The binder covers a stretch of β-strands on the vacuolar import and degradation protein from Tubulinosematidae, along with a neighboring proline-rich loop and the edge of a helix. Aromatic and aliphatic side chains share this surface with charged ones. All structures and outcomes here come from computation, and none has been measured.

Target sequence: MRIKGEYLLRILSPMELLLEKGSIYSGEQDTVTGPPFKMDMKIEFIDINQLFMCGTFKIFNLTSYHDVINTYFECEIVKDFDIKDEINHWSTFSVYNEIKGDYDINRSNYLFMKIKELFLLPDPSIKSIPGASIDGYYYCFYSRKDDFFKGFYYYETMRNQPPQKILLSRTHPFFSTKGESA

Starting binder, a 63-residue minibinder with three helices: MRFFELSRFRFSGMDEEEQIARFAVIAKVFIDAFEEYGNPNPDTIEFLKELEARLEELKKQEE

A model of the two together, with the target as the first chain:
Amino acid sequence: MRIKGEYLLRILSPMELLLEKGSIYSGEQDTVTGPPFKMDMKIEFIDINQLFMCGTFKIFNLTSYHDVINTYFECEIVKDFDIKDEINHWSTFSVYNEIKGDYDINRSNYLFMKIKELFLLPDPSIKSIPGASIDGYYYCFYSRKDDFFKGFYYYETMRNQPPQKILLSRTHPFFSTKGESA
Amino acid sequence: MRFFELSRFRFSGMDEEEQIARFAVIAKVFIDAFEEYGNPNPDTIEFLKELEARLEELKKQEE
């Protein structure tokens, strides 16, 4: 059962209808000096009541030694903007600056999210890859109407680096088992 | 500091059912990665065994 009565009220509220386990979002992460990197986000778990989401990133062609870097991430879904040290991150988003007064996570078109990569896959004992770092954070928003993530990646240890923009849109694994191609 | 110690800090205040659900997702992402990229080295297998042992202890405490 994907949708039930009380879940319909919460899931059909603008937040949760499209953002579910199994969803894949694809797009790019900008760089300071080179071409953008292709990346995929796969959602493995989301529960708005826990303010939590997790899944995996795949980052393609980030270094000459690795065709794909695969990481596990965890996400805090933001309920309020009471943490002053974070406001300078949120204020970079025009959609945040449009919020006048109280933010209601259940009625807003936007979810705001903090994402941290925790370890590499399949070998979590690898702590660093030359030319790549997972010690940073993402600050993002998700748009319910347009079904995309937009945000910035910030380096923890290289504070003078400009943040790297990301933009991820839903991709659908399509398929038909009948012979007619789409 | 080991991977479990980081996860333990993030899950502070969480009840045992929520912890089990989170560890189950982590196990799934490793299984998916093994199927896609091949068998992990022994350190990764040892990590999965530790995760499984923690799940079993949490199940016993729910009795």

Most starting contacts come from the binder's second helix, which runs from target Gln50 and Phe52, past Glu44 and Tyr72, to Pro122. Each variant is built on the best design so far, called the reference, and compared with it. Mutations are always in the binder, and the residues they are said to touch belong to the target.

## Variant 1

Binder Glu18 rests against target Gln50, and Val29 against Glu44, Thr56, Tyr72 and Leu121. Asp43 and Glu62 make no lasting contact. If we swap in E18H, V29I, D43Q and E62L, does the binder hold on any differently?

Prediction: Yes, it loses hold. His18 and Ile29 keep the same partners, but the binder shifts. Despite new contacts elsewhere, the loss of its Arg10 salt bridge to Glu74 and Arg22 hydrogen bond to Gln50 may explain the decline.

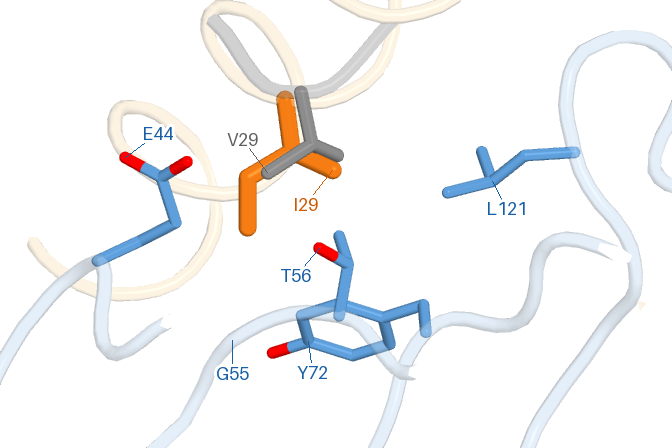
V29I beside target Glu44, Thr56, Tyr72 and Leu121, with the old side chain gray, the new one orange and target residues blue. Dashes in these pictures mark polar contacts in a single prediction; the discussion ignores those that don't recur across predictions.

## Variant 2

Binder Phe3 touches Phe119 and Glu18 touches Gln50, while Met14 and Ala21 have no partner. Would F3I, M14L, E18D and A21T likely compromise the hold?

Prediction: Unlikely; it would probably tighten. Ile3 reaches both Phe119 and Pro124, Leu14 grazes Gln50, the shorter Asp18 hydrogen-bonds to Gln50, and Thr21 meets Phe45. Together these plausibly outweigh lost contacts with Glu74 and Cys54. This variant becomes the reference.

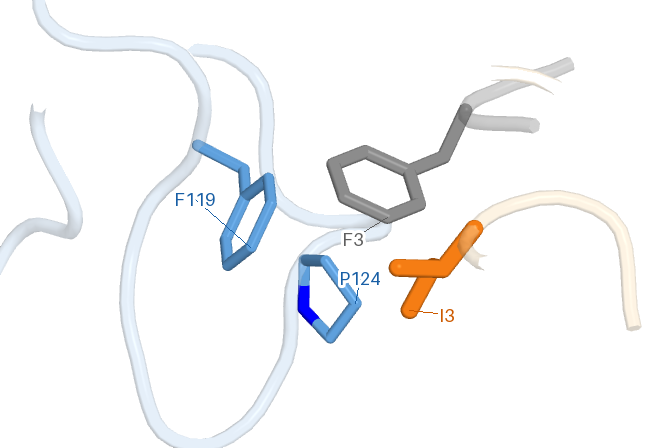
F3I with target Phe119 and Pro124.

## Variant 3

Binder Leu14 grazes Gln50, Asp18 hydrogen-bonds to it, Ile26 touches Tyr72, and Phe30 lies against Phe119, Leu121 and Pro124. Does the L14F, D18E, I26L, F30L variant bind more tightly than the reference?

Prediction: No, less tightly. Leu26 adds Phe119, but Leu30 keeps only Pro124, Phe14 finds no partner and Glu18 lacks the hydrogen bond. That bond and the thinner hydrophobic packing are both possible causes.

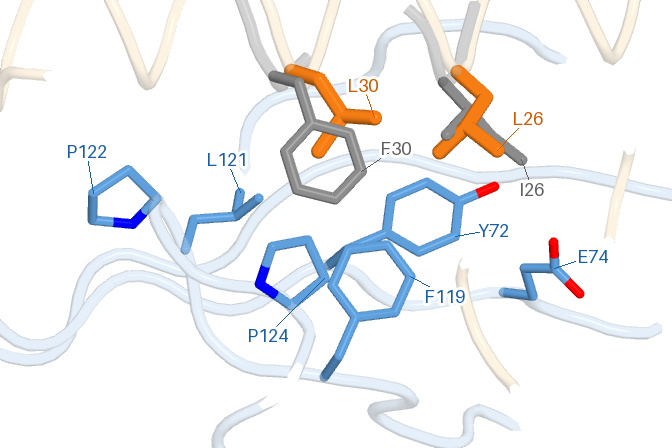
F30L and I26L near target Tyr72, Phe119, Leu121 and Pro124.

## Variant 4

Binder Arg22 hydrogen-bonds to Gln50 and leans on Phe52, Val25 touches Glu44 and Phe45, and Ile26 touches Tyr72. Phe11 is free. Do F11S, R22Y, V25T and I26F change the hold?

Prediction: Yes, it weakens greatly, and the binder cannot be placed reliably. Replacing the flexible arginine and a neighboring isoleucine with rigid rings may spoil the fit, though there are no contacts to confirm it.

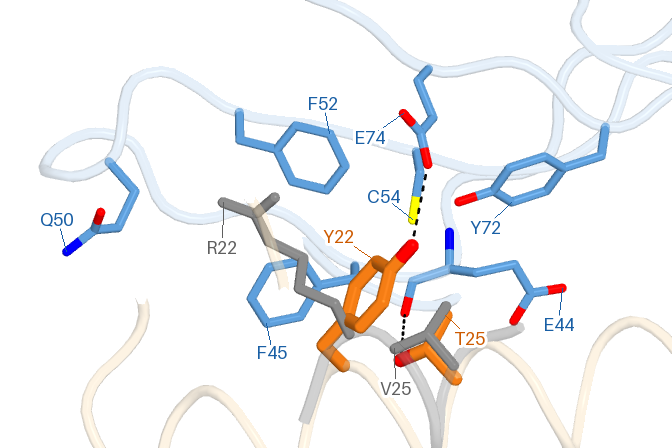
V25T and R22Y near target Glu44, Phe45, Gln50 and Phe52.

## Variant 5

Binder Phe34 touches Pro122, and Tyr37 spans Val68, Asn70 and Pro122. Phe23 and Lys59 do not engage the target. Would F23L, F34Y, Y37E and K59L likely compromise the hold?

Prediction: Unlikely; it probably stays the same. Tyr34 only brushes Pro122, and Glu37 keeps Pro122 alone. The binder moves so that its Phe30 also meets that proline, perhaps compensating. The reference stands.

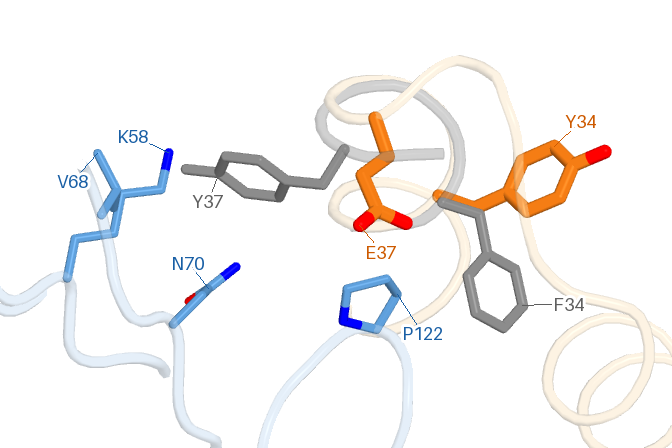
Y37E and F34Y near target Val68, Asn70 and Pro122.

## Variant 6

Binder Ile3 and Phe30 share Phe119 and Pro124, with Phe30 also on Leu121. Leu14 grazes Gln50, and Phe11 is free. Does the I3V, F11L, L14I, F30E variant bind more tightly?

Prediction: No, less tightly. Val3 and Ile14 lose contact, Glu30 only skims the loop, and the shifted binder loses its Lys28 salt bridge to Glu44. A shorter side chain and a carboxylate probably cover this nonpolar patch poorly.

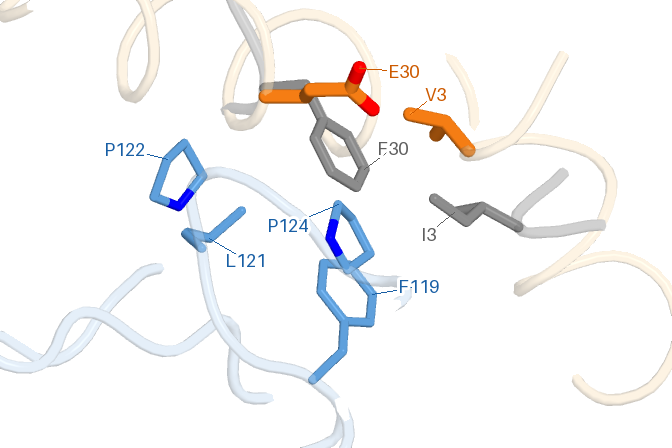
F30E and I3V by target Phe119, Leu121, Pro122 and Pro124.

## Variant 7

Binder Arg22 engages Gln50 and Phe52, Ala33 sits against Leu121 and Pro122, and Glu36 forms a salt bridge with Lys58. Arg10 currently has no partner. With R10Y, R22L, A33V and E36S, is the hold any different?

Prediction: Yes, it is far weaker, with no dependable binding arrangement. Leucine and serine cannot reproduce the old hydrogen bond and salt bridge, and valine may crowd the loop, but the cause is unresolved.

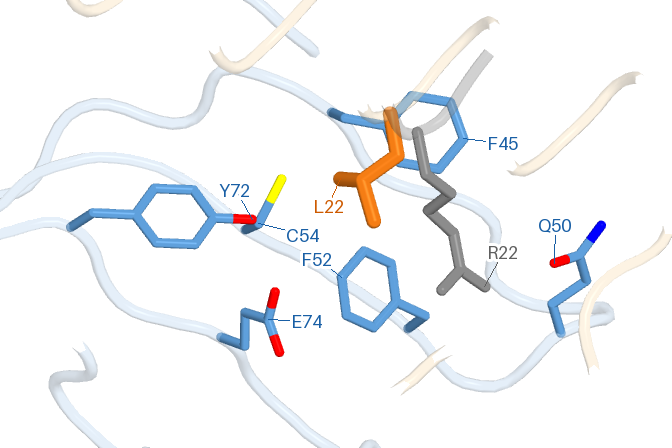
R22L near target Phe45, Gln50 and Phe52.

## Variant 8

Binder Asp32 sits near the like-charged Glu44, and Ile26 touches Tyr72. Phe23 and Ala24 make no contact. Would F23L, A24I, I26V and D32R likely compromise the hold?

Prediction: Unlikely; it should tighten. Val26 keeps Tyr72, and Arg32 takes over the Glu44 salt bridge from binder Lys28, despite nearby target Lys21 and Lys42. The binder resettles, bringing its Arg10 and Phe11 to Glu74. Better charge pairing may contribute, and all four mutations carry forward.

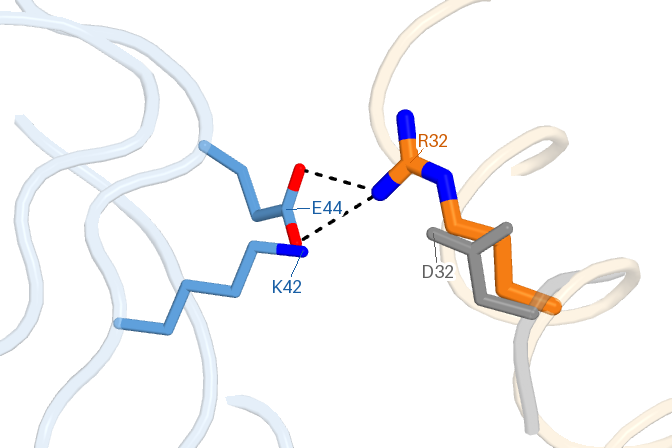
D32R with target Lys42 and Glu44.

## Variant 9

Binder Asp18 and Arg22 hydrogen-bond to Gln50, with Arg22 also on Phe52. Ile3 touches Phe119 and Pro124, and Phe34 touches Pro122. Does the I3E, D18Q, R22E, F34L variant bind more tightly?

Prediction: No, far less tightly, and its position is uncertain. Putting a charge on a nonpolar patch while changing both partners of Gln50 plausibly disturbs both ends of the interface.

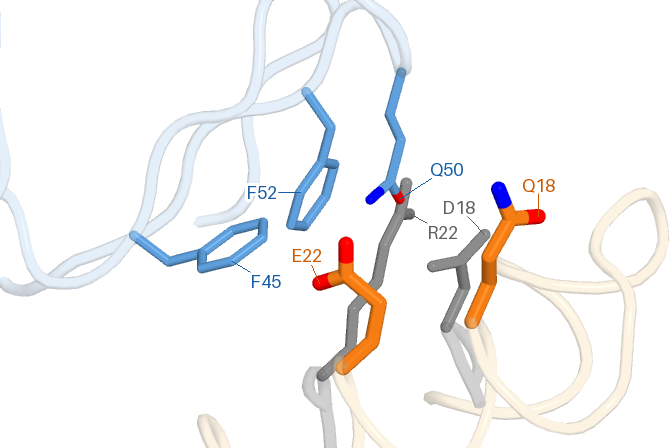
R22E and D18Q near target Phe45, Gln50 and Phe52.

## Variant 10

In the current reference, binder Tyr37 touches only Pro122. If we swap in Y37E alone, does the binder hold on any differently?

Prediction: Yes, it holds on better. Glu37 keeps that contact, and binder Phe30 now reaches Pro122 too. Removing the bulky ring may let the helix settle against the loop. Neutral in variant 5, with other mutations and an earlier reference, Y37E now carries forward.

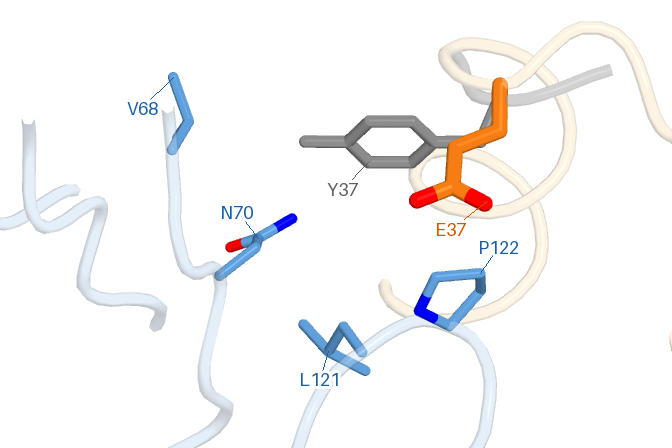
Y37E near target Val68, Asn70, Leu121 and Pro122.

## Variant 11

Binder Phe34 lies against Pro122. Would F34Y likely compromise the hold?

Prediction: Unlikely; it probably stays the same. Tyr34 keeps the contact and adds a hydrogen bond to the Pro122 backbone, which may merely replace one with water. The reference is unchanged.

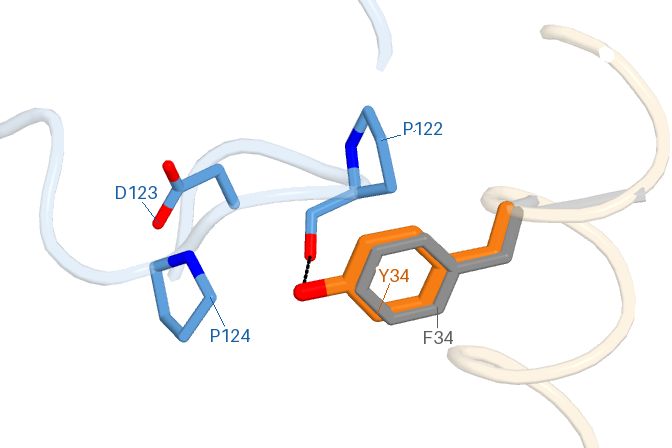
F34Y beside target Pro122, Asp123 and Pro124.

## Variant 12

Binder Arg10 pairs with Glu74 and touches Leu118 and Phe119, while Phe11 touches Phe52 and Glu74. Asp18 and Arg22 hydrogen-bond to Gln50, and Arg22 also meets Phe52. Does the R10M, F11P, D18G, R22L variant bind more tightly?

Prediction: No, less tightly. The binder shifts, with Pro11 on Gln50 and Phe52, Leu22 on Phe45 and Phe52, and Met10 making only glancing contact. New hydrogen bonds to Glu74 apparently cannot repay the lost salt bridge and Gln50 bonds.

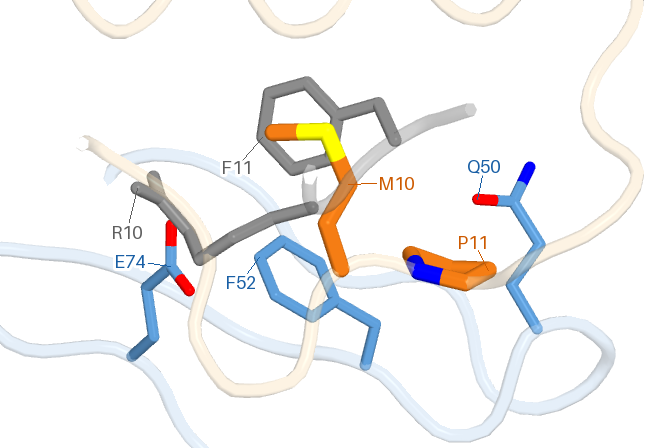
R10M and F11P near target Gln50, Phe52 and Glu74, with the old binder overlaid on the new pose.

## Variant 13

Binder Val29 touches Glu44, Thr56, Tyr72 and Leu121. Phe30 covers Phe119, Leu121, Pro122 and Pro124, Phe34 touches Pro122, and Phe9 is free. Do F9K, V29T, F30M and F34Y change the hold?

Prediction: Yes, it improves. Thr29 keeps only Leu121, Met30 only Pro124, and Tyr34 stays on Pro122, while Lys9 has no partner. These sparser contacts do not explain the gain. This variant becomes the reference.

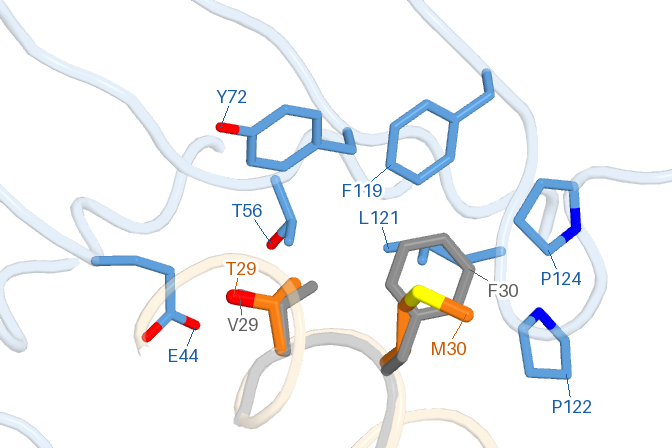
F30M and V29T near target Thr56, Tyr72, Leu121 and Pro124.

## Variant 14

Binder Glu50, in the third helix, does not touch the target. Would E50D likely compromise the hold?

Prediction: Unlikely; it should be about the same. Asp50 keeps the charge and also makes no contact, so the interface probably does not feel it. The reference stays.

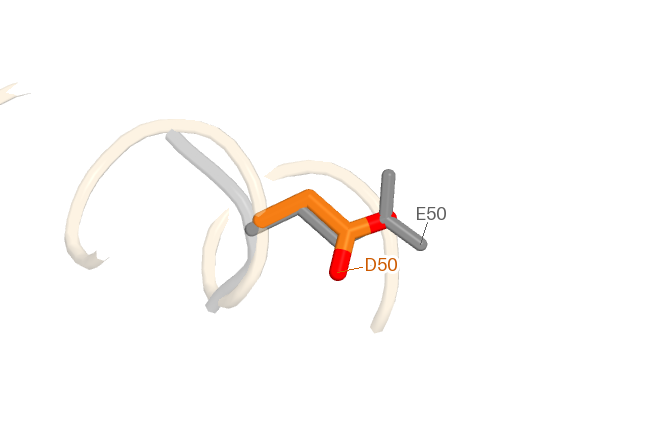
E50D, with no target residue close enough to draw.

## Variant 15

Binder Asp18 hydrogen-bonds to Gln50, while Lys28, Glu46 and Gln61 lack partners. Does the D18Y, K28Q, E46Q, Q61R variant bind more tightly?

Prediction: No, less tightly. Tyr18 touches Phe45 and Gln50 and hydrogen-bonds to target Asp47. However, the binder moves, its Arg22 loses the Gln50 bond, and its first helix loses some packing. The large ring may be displacing its neighbors.

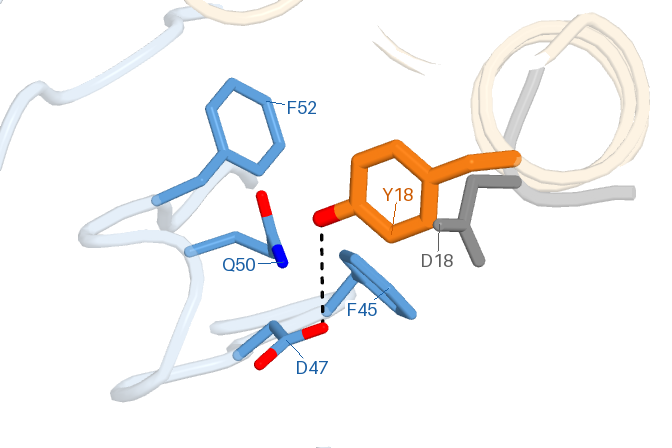
D18Y with target Phe45, Asp47, Gln50 and Phe52.

## Variant 16

Binder Val26 touches Tyr72, Tyr34 touches Pro122, and Arg32 and Glu36 form salt bridges with Glu44 and Lys58. With V26I, R32H, Y34H and E36T, is the hold any different?

Prediction: Not really. Ile26 keeps Tyr72, and His34 stays on Pro122 and hydrogen-bonds to its backbone. Both salt bridges vanish, so they may be worth little, or be offset by relief from repulsion by target Lys42. The reference remains.

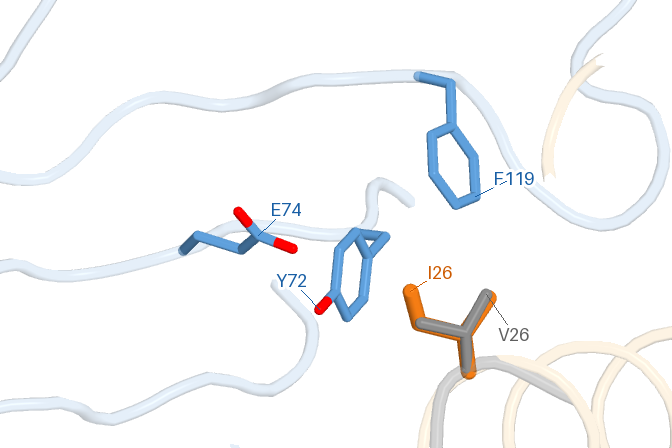
V26I near target Tyr72, Glu74 and Phe119.

## Variant 17

Binder Ile3 touches Phe119 and Pro124, Phe11 touches Glu74, Glu36 pairs with Lys58, and Leu14 is now free. Would I3Y, F11H, L14G and E36Y likely compromise the hold?

Prediction: Yes, severely. His11 hydrogen-bonds to Glu74, but Tyr3 keeps only Pro124 and Tyr36 has no partner. The binder's Arg10 salt bridge to Glu74 and Asp18 bond to Gln50 also disappear. These combined losses probably matter more than the Lys58 bridge, which variant 16 does without.

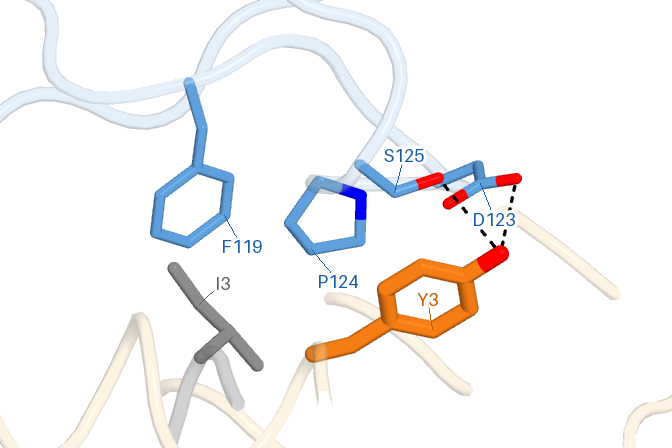
I3Y near target Phe119, Asp123 and Pro124.

## What the target asks of a binder

The best design is variant 13, which includes the mutations of variants 2, 8 and 10. It is predicted to bind far better than the starting binder, with a confidently modelled interface.

Final sequence: MRIFELSRKRFSGLDEEDQITRLIVVAKTMIRAYEEEGNPNPDTIEFLKELEARLEELKKQEE

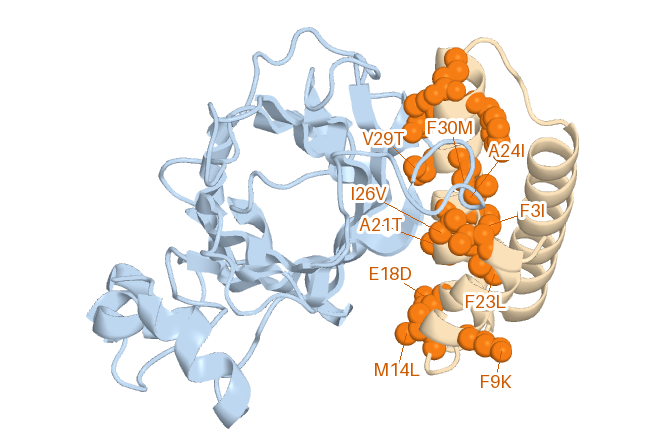
The final complex, with the target pale blue, the binder pale orange and side chains that differ from the start as orange spheres.

The predictions favor polar partners for target Gln50 and Glu74: a short Asp18, a long Arg22 that also lies against Phe52, and Arg10 for a salt bridge. Every variant replacing Asp18 or Arg22 fares worse, although always with other mutations present.

Across the strands, the favored design uses compact binder residues, with Thr21 and Val25 on target Phe45, valine or isoleucine at 26 on Tyr72, and Thr29 on Leu121. Around target Phe119 and the proline loop, the predictions favor Ile3, methionine or phenylalanine at 30, Ala33 and a ring at 34. Glutamate in place of Tyr37 is the only gain traced to a single mutation. Binder Arg32 and Glu36 complement target Glu44 and Lys58 but appear replaceable.

The predictions discourage acidic side chains at binder positions 3 and 30, tyrosine at 3, 18 or 22, and combinations that break the hydrogen bonds to target Gln50, even when they add contacts elsewhere.